Researcher: This site asks a binder to cover exposed leucine, valine and aromatic side chains while accommodating the charged residues around them. The target is a GIY-YIG domain-containing protein from Bacillota, and the design is a 65-residue minibinder.

Target sequence: MNETIINIDWNGPYTLNDLSDIQDDNVDYGVYQIYGAHPIYGAEKLLYIGKADKQTFGTRISQEGWDSNSDANGLKIYVGWLTGKIPTEEQWSKEISLAEKLLIYSHKPAYNSQSIKQVNDKDLLSIHVLNWGKYRDLMPEVSGMRWTSKFELPRYQLDKVLDLYNTTDNS

Starting binder: RRFPDAEDRDRHIVRMIREYLERYASDPEIRAYARRQLEEFLAKLRADGSPYADELERIMDEFLR

Computed backbone of the complex, before any changes:
Amino acid sequence: MNETIINIDWNGPYTLNDLSDIQDDNVDYGVYQIYGAHPIYGAEKLLYIGKADKQTFGTRISQEGWDSNSDANGLKIYVGWLTGKIPTEEQWSKEISLAEKLLIYSHKPAYNSQSIKQVNDKDLLSIHVLNWGKYRDLMPEVSGMRWTSKFELPRYQLDKVLDLYNTTDNS
Amino acid sequence: RRFPDAEDRDRHIVRMIREYLERYASDPEIRAYARRQLEEFLAKLRADGSPYADELERIMDEFLR
């Protein structure tokens, strides 16, 4: 089975006042998480997962109206950069989109309005997302793969980190 | 972040290894597996002249005693 591995390196928290720190047009693309107070579910809840593709994290998040949220000063933003071999821009954009969809489907954030009943994109069936860094409430691995012991996932994760050594310069 | 060169790649991999060991090294079976894999990986970094081999060795000493 051909798998696509998407390693995501998460960092944060950023606030709405910090968005210029994640606006580098060369690198600041990927997926993001927003945490804050939910009127029903309480404090520090995963409110939203989104993507920054074509626009940086800071530009994209500034456009979405979060400054009108009643908890705007308390929102915490975590951004996830995709790591590994530099692909074509088309493949980079596709991986960002697939990672966002899989993360939304798997975690069902409170304010995402997308359907969560099924995976409609066939490409998602062969995707593994591995979360590193400050990934907060996300699972460390997201896919359809089932782990049969507590050791299989940690071994897989180490193997895939070490595999990055072989992906950047194959010449 | 995508890796623009080998040095940046090696830096990111070594940081991810630290995070991995922080997450899992308390379990003796996972620690034993990691020791085997990382000893081999350290040897690769040294053979290739990576400036991050010394940092990896320090991380391994911290978590894999």

Modeller: Every structure and binding effect I describe is computed, not measured. The binder's first two helices lie against the target's helical stretch from Phe151 to Tyr165. Its first helix also reaches target Trp132, on a strand, and its N-terminal loop sits near target Trp81 and Ile86.

Researcher: As a first step in the binder, how does methionine 16 to leucine look for binding?

Modeller: Promising: predicted binding improves. From the first helix, methionine touches target Trp132, Val161 and Leu164, while leucine keeps only the first two. Binder His12 gains contact with target Thr83, and the N-terminal loop loses some contacts. The less flexible leucine may fit this hydrophobic patch at lower cost. It enters the working design.

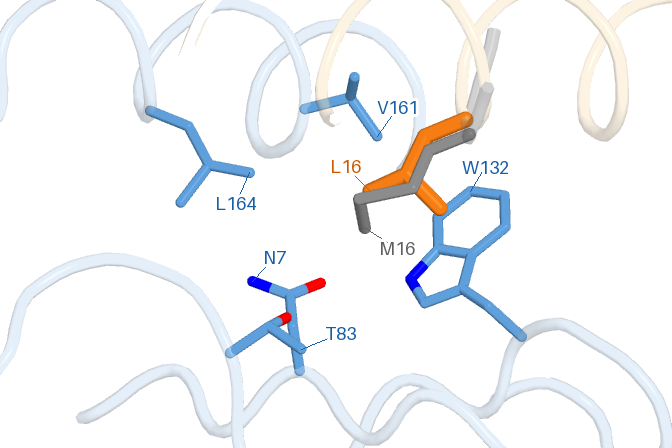
Methionine 16 to leucine, with the old side chain gray, the new one orange, and target residues including Trp132, Val161 and Leu164 blue. In every panel, a dashed line is a polar contact in that particular model; only those that persist from model to model count as bonds in the text.

Researcher: Say whether proline 4 to arginine hurts or helps.

Modeller: It hurts, by prediction. The loop proline grazes target Ile86, and arginine finds no lasting partner in this setting. Binder Tyr20 and Arg23 also lose their packing against target Trp132, which may explain the drop. The replacement is set aside.

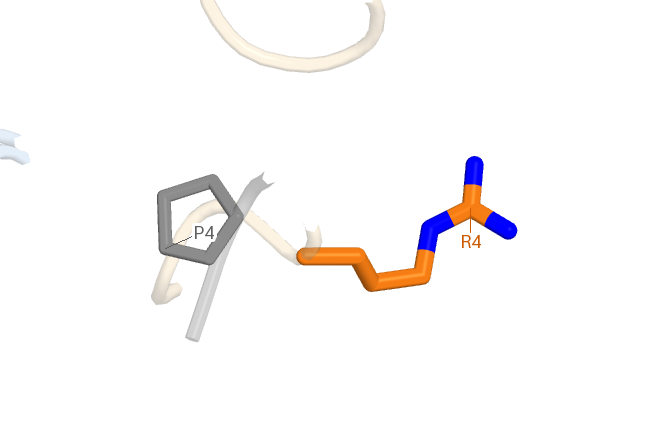
Proline 4 to arginine, with the old binder laid onto the new pose and no target residue near enough to draw.

Researcher: Can I order glutamine 37 to glutamate without worrying about losing binding?

Modeller: Yes, predicted binding holds about steady. Both side chains rest against target Leu158 from the second helix, but glutamate brings a negative charge near target Asp159. Binder Tyr20 loses contact with target Trp132, and binder Leu38 with target Leu162. The working design is unchanged.

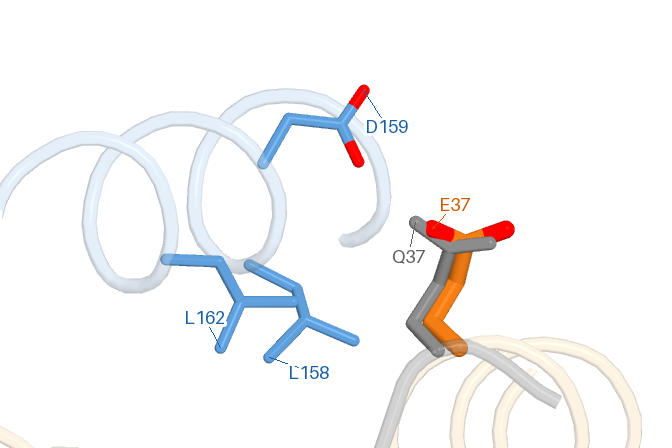
Glutamine 37 to glutamate, beside target Leu158, Asp159 and Leu162.

Researcher: How do isoleucine 13 to leucine, leucine 38 to phenylalanine and aspartate 48 to glutamate look together?

Modeller: Very poor; predicted binding deteriorates sharply. In the working design, Ile13 lies against target Leu164 and Tyr165, Leu38 meets target Leu162, and Asp48 hydrogen-bonds to target Tyr165. The variant cannot be placed reliably. Altered branching and added bulk may spoil a close fit, but no single replacement can be blamed.

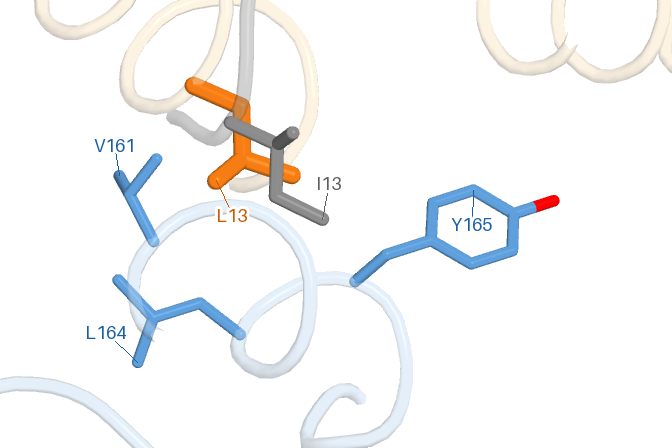
Isoleucine 13 to leucine, beside target Val161, Leu164 and Tyr165.

Researcher: Does combining isoleucine 13 to leucine, arginine 15 to valine and leucine 16 to serine hurt or help?

Modeller: It hurts predicted binding, and the pose is uncertain. Valine cannot reproduce Arg15's salt bridge to target Asp9, and small, polar serine is a poor cover for target Trp132 and Val161. Either loss could matter, as could reshaping binder position 13.

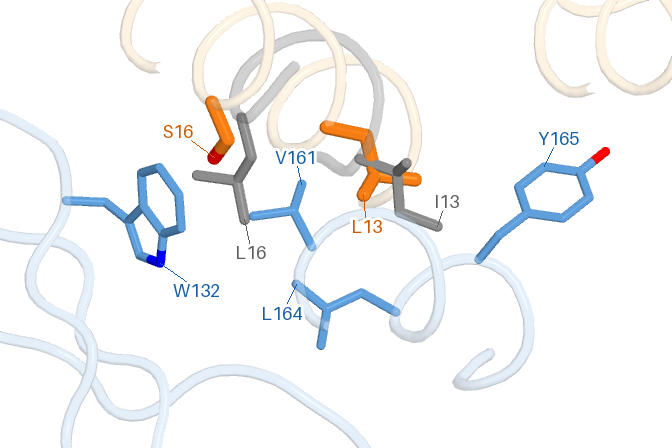
Isoleucine 13 to leucine and leucine 16 to serine, with target Trp132, Val161, Leu164 and Tyr165.

Researcher: Can I safely order glutamate 19 to tyrosine, tyrosine 20 to isoleucine and tyrosine 33 to glutamate?

Modeller: No, binding is expected to drop steeply. Binder Glu19 and Tyr20 hydrogen-bond to the target backbone at Gly133 and Pro154, respectively. Binder Tyr33 lies against target Arg155 and Leu158 and hydrogen-bonds to Asp159. No dependable pose emerges, so I can only infer that disturbing these bonds and ring contacts together is costly.

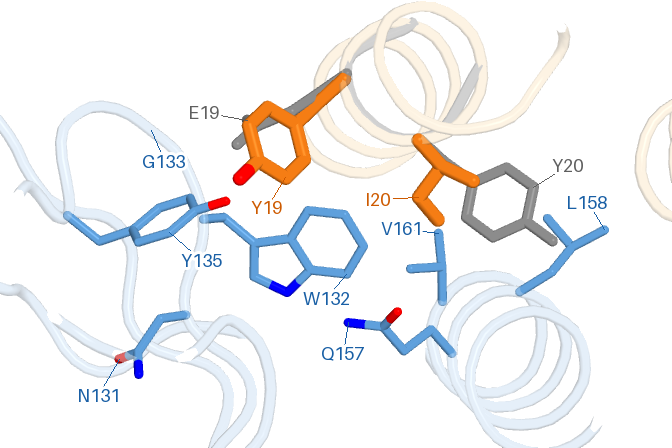
Tyrosine 20 to isoleucine and glutamate 19 to tyrosine, laid onto the earlier pose near target Trp132, Gly133, Gln157 and Leu158.

Researcher: How does arginine 23 to lysine look?

Modeller: Poor; modelled binding deteriorates. This first-helix arginine lies against target Trp132 and Tyr135 and hydrogen-bonds to the backbone of Asn131. Lysine keeps the charge but leaves the placement doubtful, suggesting that arginine's flat guanidinium group matters here.

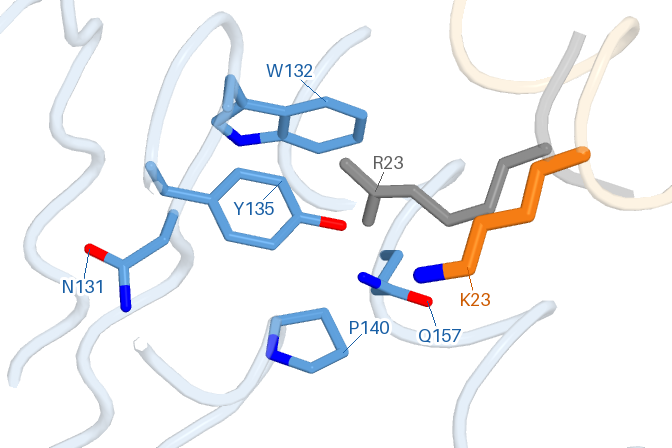
Arginine 23 to lysine, near target Asn131, Trp132 and Tyr135.

Researcher: Say whether phenylalanine 3 to asparagine hurts or helps.

Modeller: Neither, in the prediction. The loop phenylalanine only brushes target Ile86, Asp169 and Asn170, and asparagine brushes target Val27 instead, so there seems little to lose. Binder Arg23 gains a hydrogen bond to target Tyr135 and contact with Pro140, without clear benefit. Phenylalanine stays.

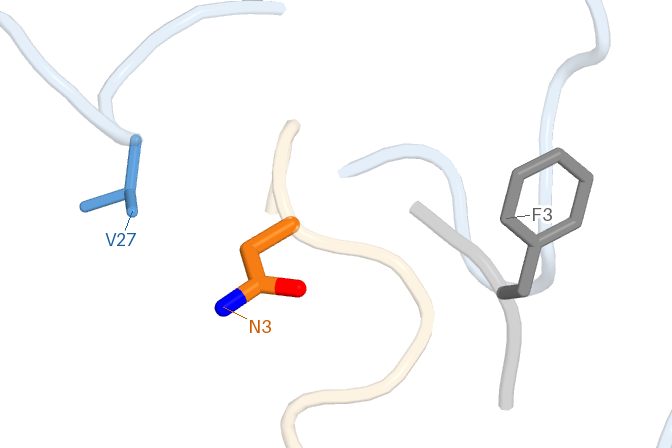
Phenylalanine 3 to asparagine near target Val27, with the old binder laid onto the new pose.

Researcher: Can I order aspartate 10 to methionine, tyrosine 24 to glutamine and phenylalanine 41 to tyrosine without losing binding?

Modeller: No, predicted binding drops. Binder Asp10 only skims target Tyr165, but binder Tyr24 covers target Pro154 and hydrogen-bonds to Gln157, while binder Phe41 meets target Leu162 and Tyr165. Losing one ring or adding a hydroxyl to the other might be responsible, though the new contacts are too uncertain to tell.

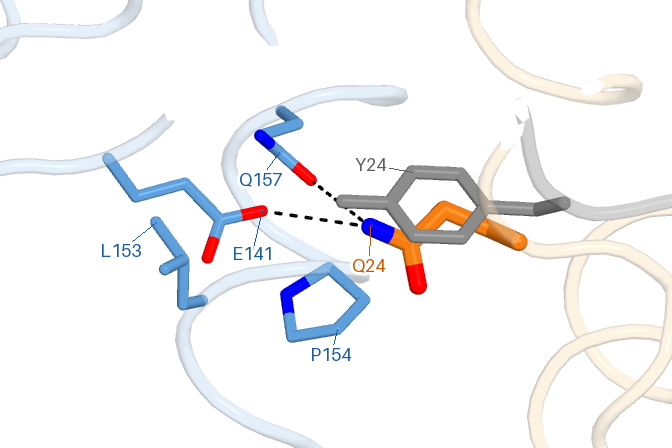
Tyrosine 24 to glutamine, with target Glu141, Leu153, Pro154 and Gln157.

Researcher: How does a step with arginine 2 to valine, phenylalanine 3 to glutamine and arginine 9 to threonine look?

Modeller: Unremarkable, with predicted binding about unchanged. Binder position 2 trades packing against target Ile86 for a backbone hydrogen bond with Asn26. Binder Gln3 bonds to the backbone of target Gly84 and meets Ile86 and Trp92. Binder Thr9, however, gives up arginine's hold on target Tyr165. Gains and losses may cancel, and none of these replacements is kept.

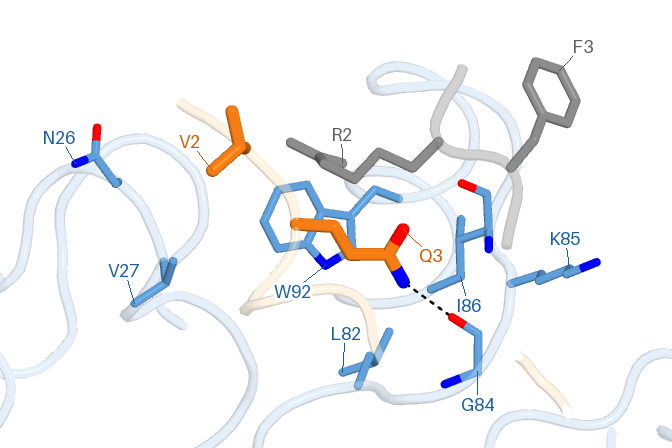
Arginine 2 to valine and phenylalanine 3 to glutamine near target Asn26, Gly84, Ile86 and Trp92, with the old binder laid onto the new pose.

Researcher: Does phenylalanine 41 to valine hurt or help?

Modeller: It hurts predicted binding badly. The ring extends from the second helix onto target Leu162 and Tyr165, and without it the binder has no convincing placement. Valine is also hydrophobic, but probably too short to span that surface.

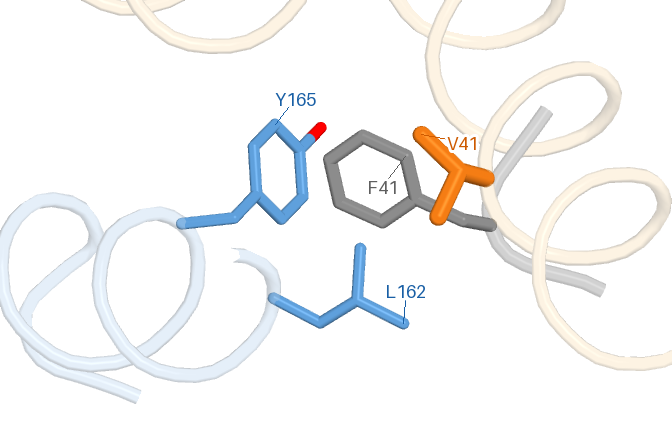
Phenylalanine 41 to valine, beside target Leu162 and Tyr165.

Researcher: Can I order tyrosine 20 to serine without worry?

Modeller: No, a large loss of binding is predicted. This first-helix tyrosine contacts target Trp132, Pro154, Gln157 and Leu158 and hydrogen-bonds to the Pro154 backbone. The variant's pose is unresolved. Serine keeps a hydroxyl, but presumably lacks the reach for that bond and the surface for that packing.

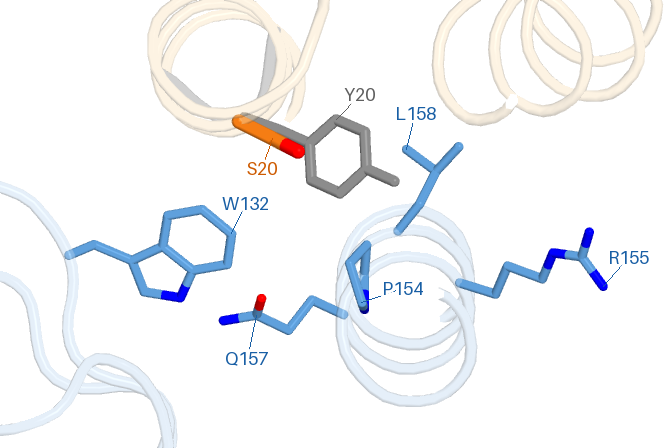
Tyrosine 20 to serine, laid onto the earlier pose near target Trp132, Pro154, Gln157 and Leu158.

Researcher: How does aspartate 10 to glutamate look?

Modeller: Poor; computed binding weakens. The longer side chain turns a glancing contact with target Tyr165 into real packing, but binder Arg9 stops packing against that residue. Bringing a carboxylate against the ring may be a bad trade.

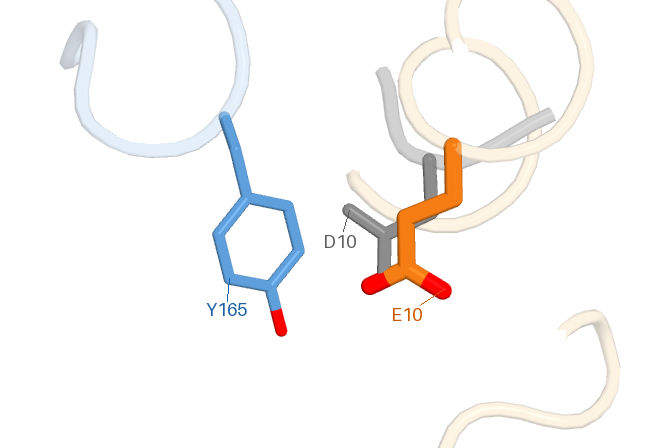
Aspartate 10 to glutamate, beside target Tyr165.

Researcher: Say whether proline 4 to arginine, aspartate 10 to isoleucine and histidine 12 to valine together hurt or help.

Modeller: They help predicted binding, and all three join the working design. Binder Arg4 now forms a salt bridge with target Asp9 and lies against Trp81. Binder Ile10 gives target Tyr165 a nonpolar partner, while binder Val12 loses histidine's hydrogen bond to target Thr83.

The pose shifts: binder Arg1 reaches target Tyr29 and Asp53, binder Arg2 moves from target Ile86 to Asn26, and binder Arg9 releases target Tyr165. Arginine 4 alone is unfavorable, so its setting seems to matter, but the credit belongs to the combination.

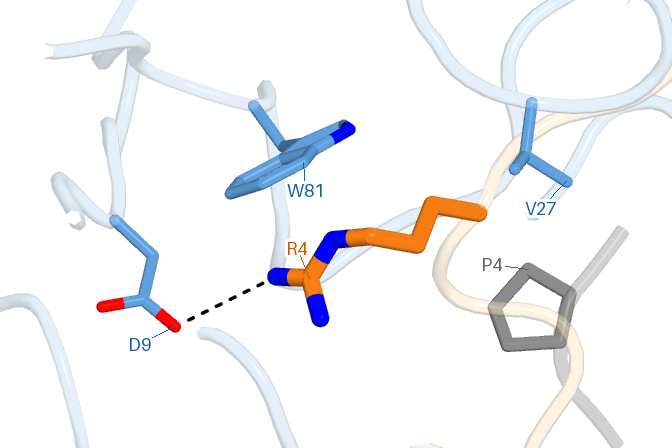
Proline 4 to arginine near target Asp9, Val27 and Trp81, with the old binder laid onto the new pose.

Researcher: Can I order valine 12 to histidine, leucine 16 to methionine and tyrosine 52 to glutamate without losing binding?

Modeller: No, expected binding falls sharply. Binder Val12 grazes target Thr83 and Gly84, binder Leu16 covers target Trp132 and Val161, and Tyr52, in the binder's third helix, has no persistent target contact. With no trustworthy new pose, the contacts do not explain so large a loss.

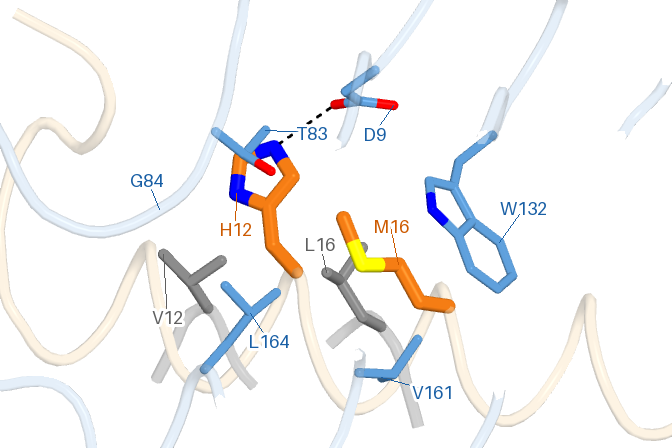
Leucine 16 to methionine and valine 12 to histidine, near target Thr83, Gly84, Trp132 and Val161.

Researcher: How does tyrosine 20 to aspartate look?

Modeller: Very poor; predicted binding deteriorates greatly, and the placement is uncertain. Aspartate removes the ring that lies among target Trp132, Pro154, Gln157 and Leu158, and brings charge to a largely nonpolar spot. Since neutral serine also fares badly, the missing ring is the likely common cause.

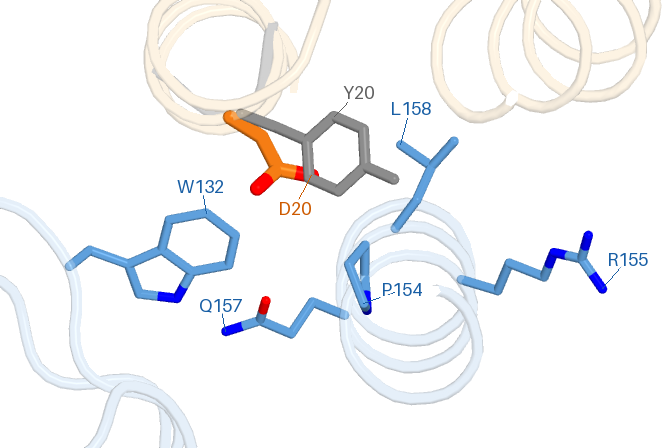
Tyrosine 20 to aspartate, laid onto the earlier pose near target Trp132, Pro154, Gln157 and Leu158.

Researcher: Do isoleucine 10 to aspartate, leucine 16 to methionine and tyrosine 52 to alanine hurt or help?

Modeller: They hurt, by prediction. Binder Asp10 still meets target Tyr165, binder Met16 adds target Leu164, and binder position 52 stays off the interface. Binder Arg9 regains target Tyr165, but binder Arg1 and Arg2 lose their hold on target Tyr29, Asp53 and Asn26. That loss may outweigh the gains, though the replacements cannot be separated.

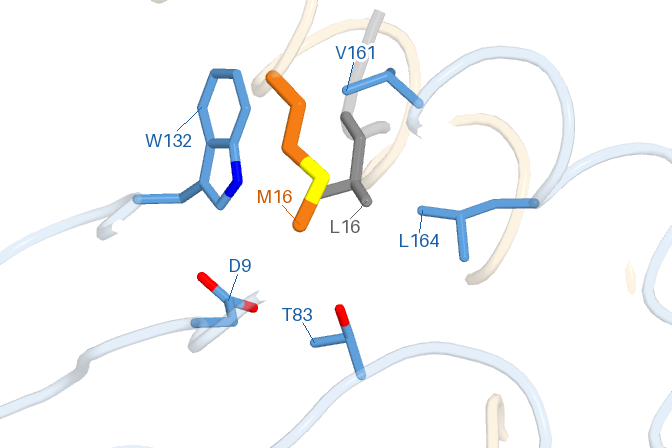
Leucine 16 to methionine, near target Trp132, Val161 and Leu164.

Researcher: On this working design, can I order glutamine 37 to glutamate without losing binding?

Modeller: Yes, binding is predicted to improve, and the replacement is kept. Glutamate preserves glutamine's packing against target Leu158 and again sits near the like charge of target Asp159. Those contacts do not explain the gain, although this time no packing is lost elsewhere.

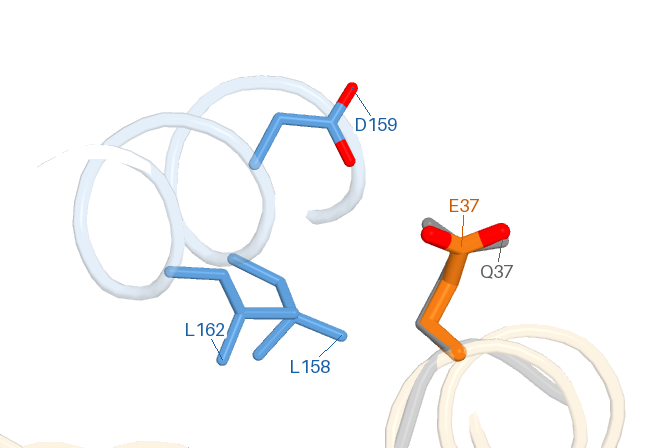
Glutamine 37 to glutamate, with target Leu158, Asp159 and Leu162.

Researcher: Which design is best overall?

Modeller: The one carrying proline 4 to arginine, aspartate 10 to isoleucine, histidine 12 to valine, methionine 16 to leucine and glutamine 37 to glutamate. Its predicted binding is far better than the starting design's, and its interface is modelled with confidence.

Final binder: RRFRDAEDRIRVIVRLIREYLERYASDPEIRAYARRELEEFLAKLRADGSPYADELERIMDEFLR

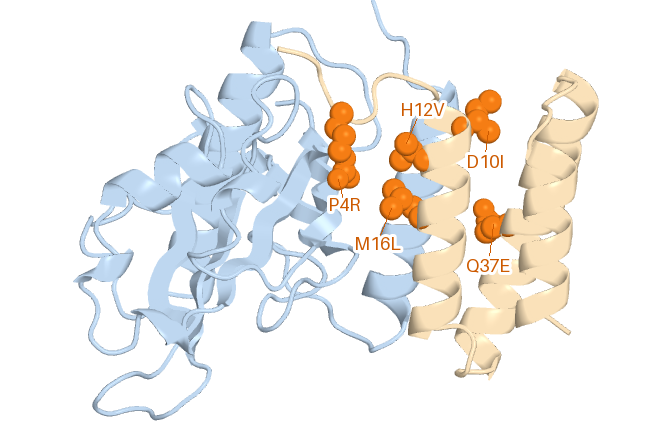
The whole final complex, with the target pale blue, the binder pale orange, and side chains that differ from the start as orange spheres.

Researcher: What does this target want from a binder?

Modeller: The predictions favor aromatic side chains at the center: binder Tyr20 between target Trp132 and Pro154, and binder Phe41 over target Leu162 and Tyr165. Beside target Trp132, they prefer leucine to methionine at binder position 16 and arginine to lysine at 23. Binder Ile13, Arg15, Glu19, Tyr24, Tyr33, Leu38 and Asp48 look worth preserving, though that evidence comes only from combined replacements.

The binder's N-terminal loop is more tolerant. Its Arg4 is favored together with Ile10 and Val12 in the first helix, and Glu37 is favored only once those are present. The predictions argue against small side chains at binder positions 20 and 41, against glutamate at 10, and against assuming that a chemically similar replacement is harmless.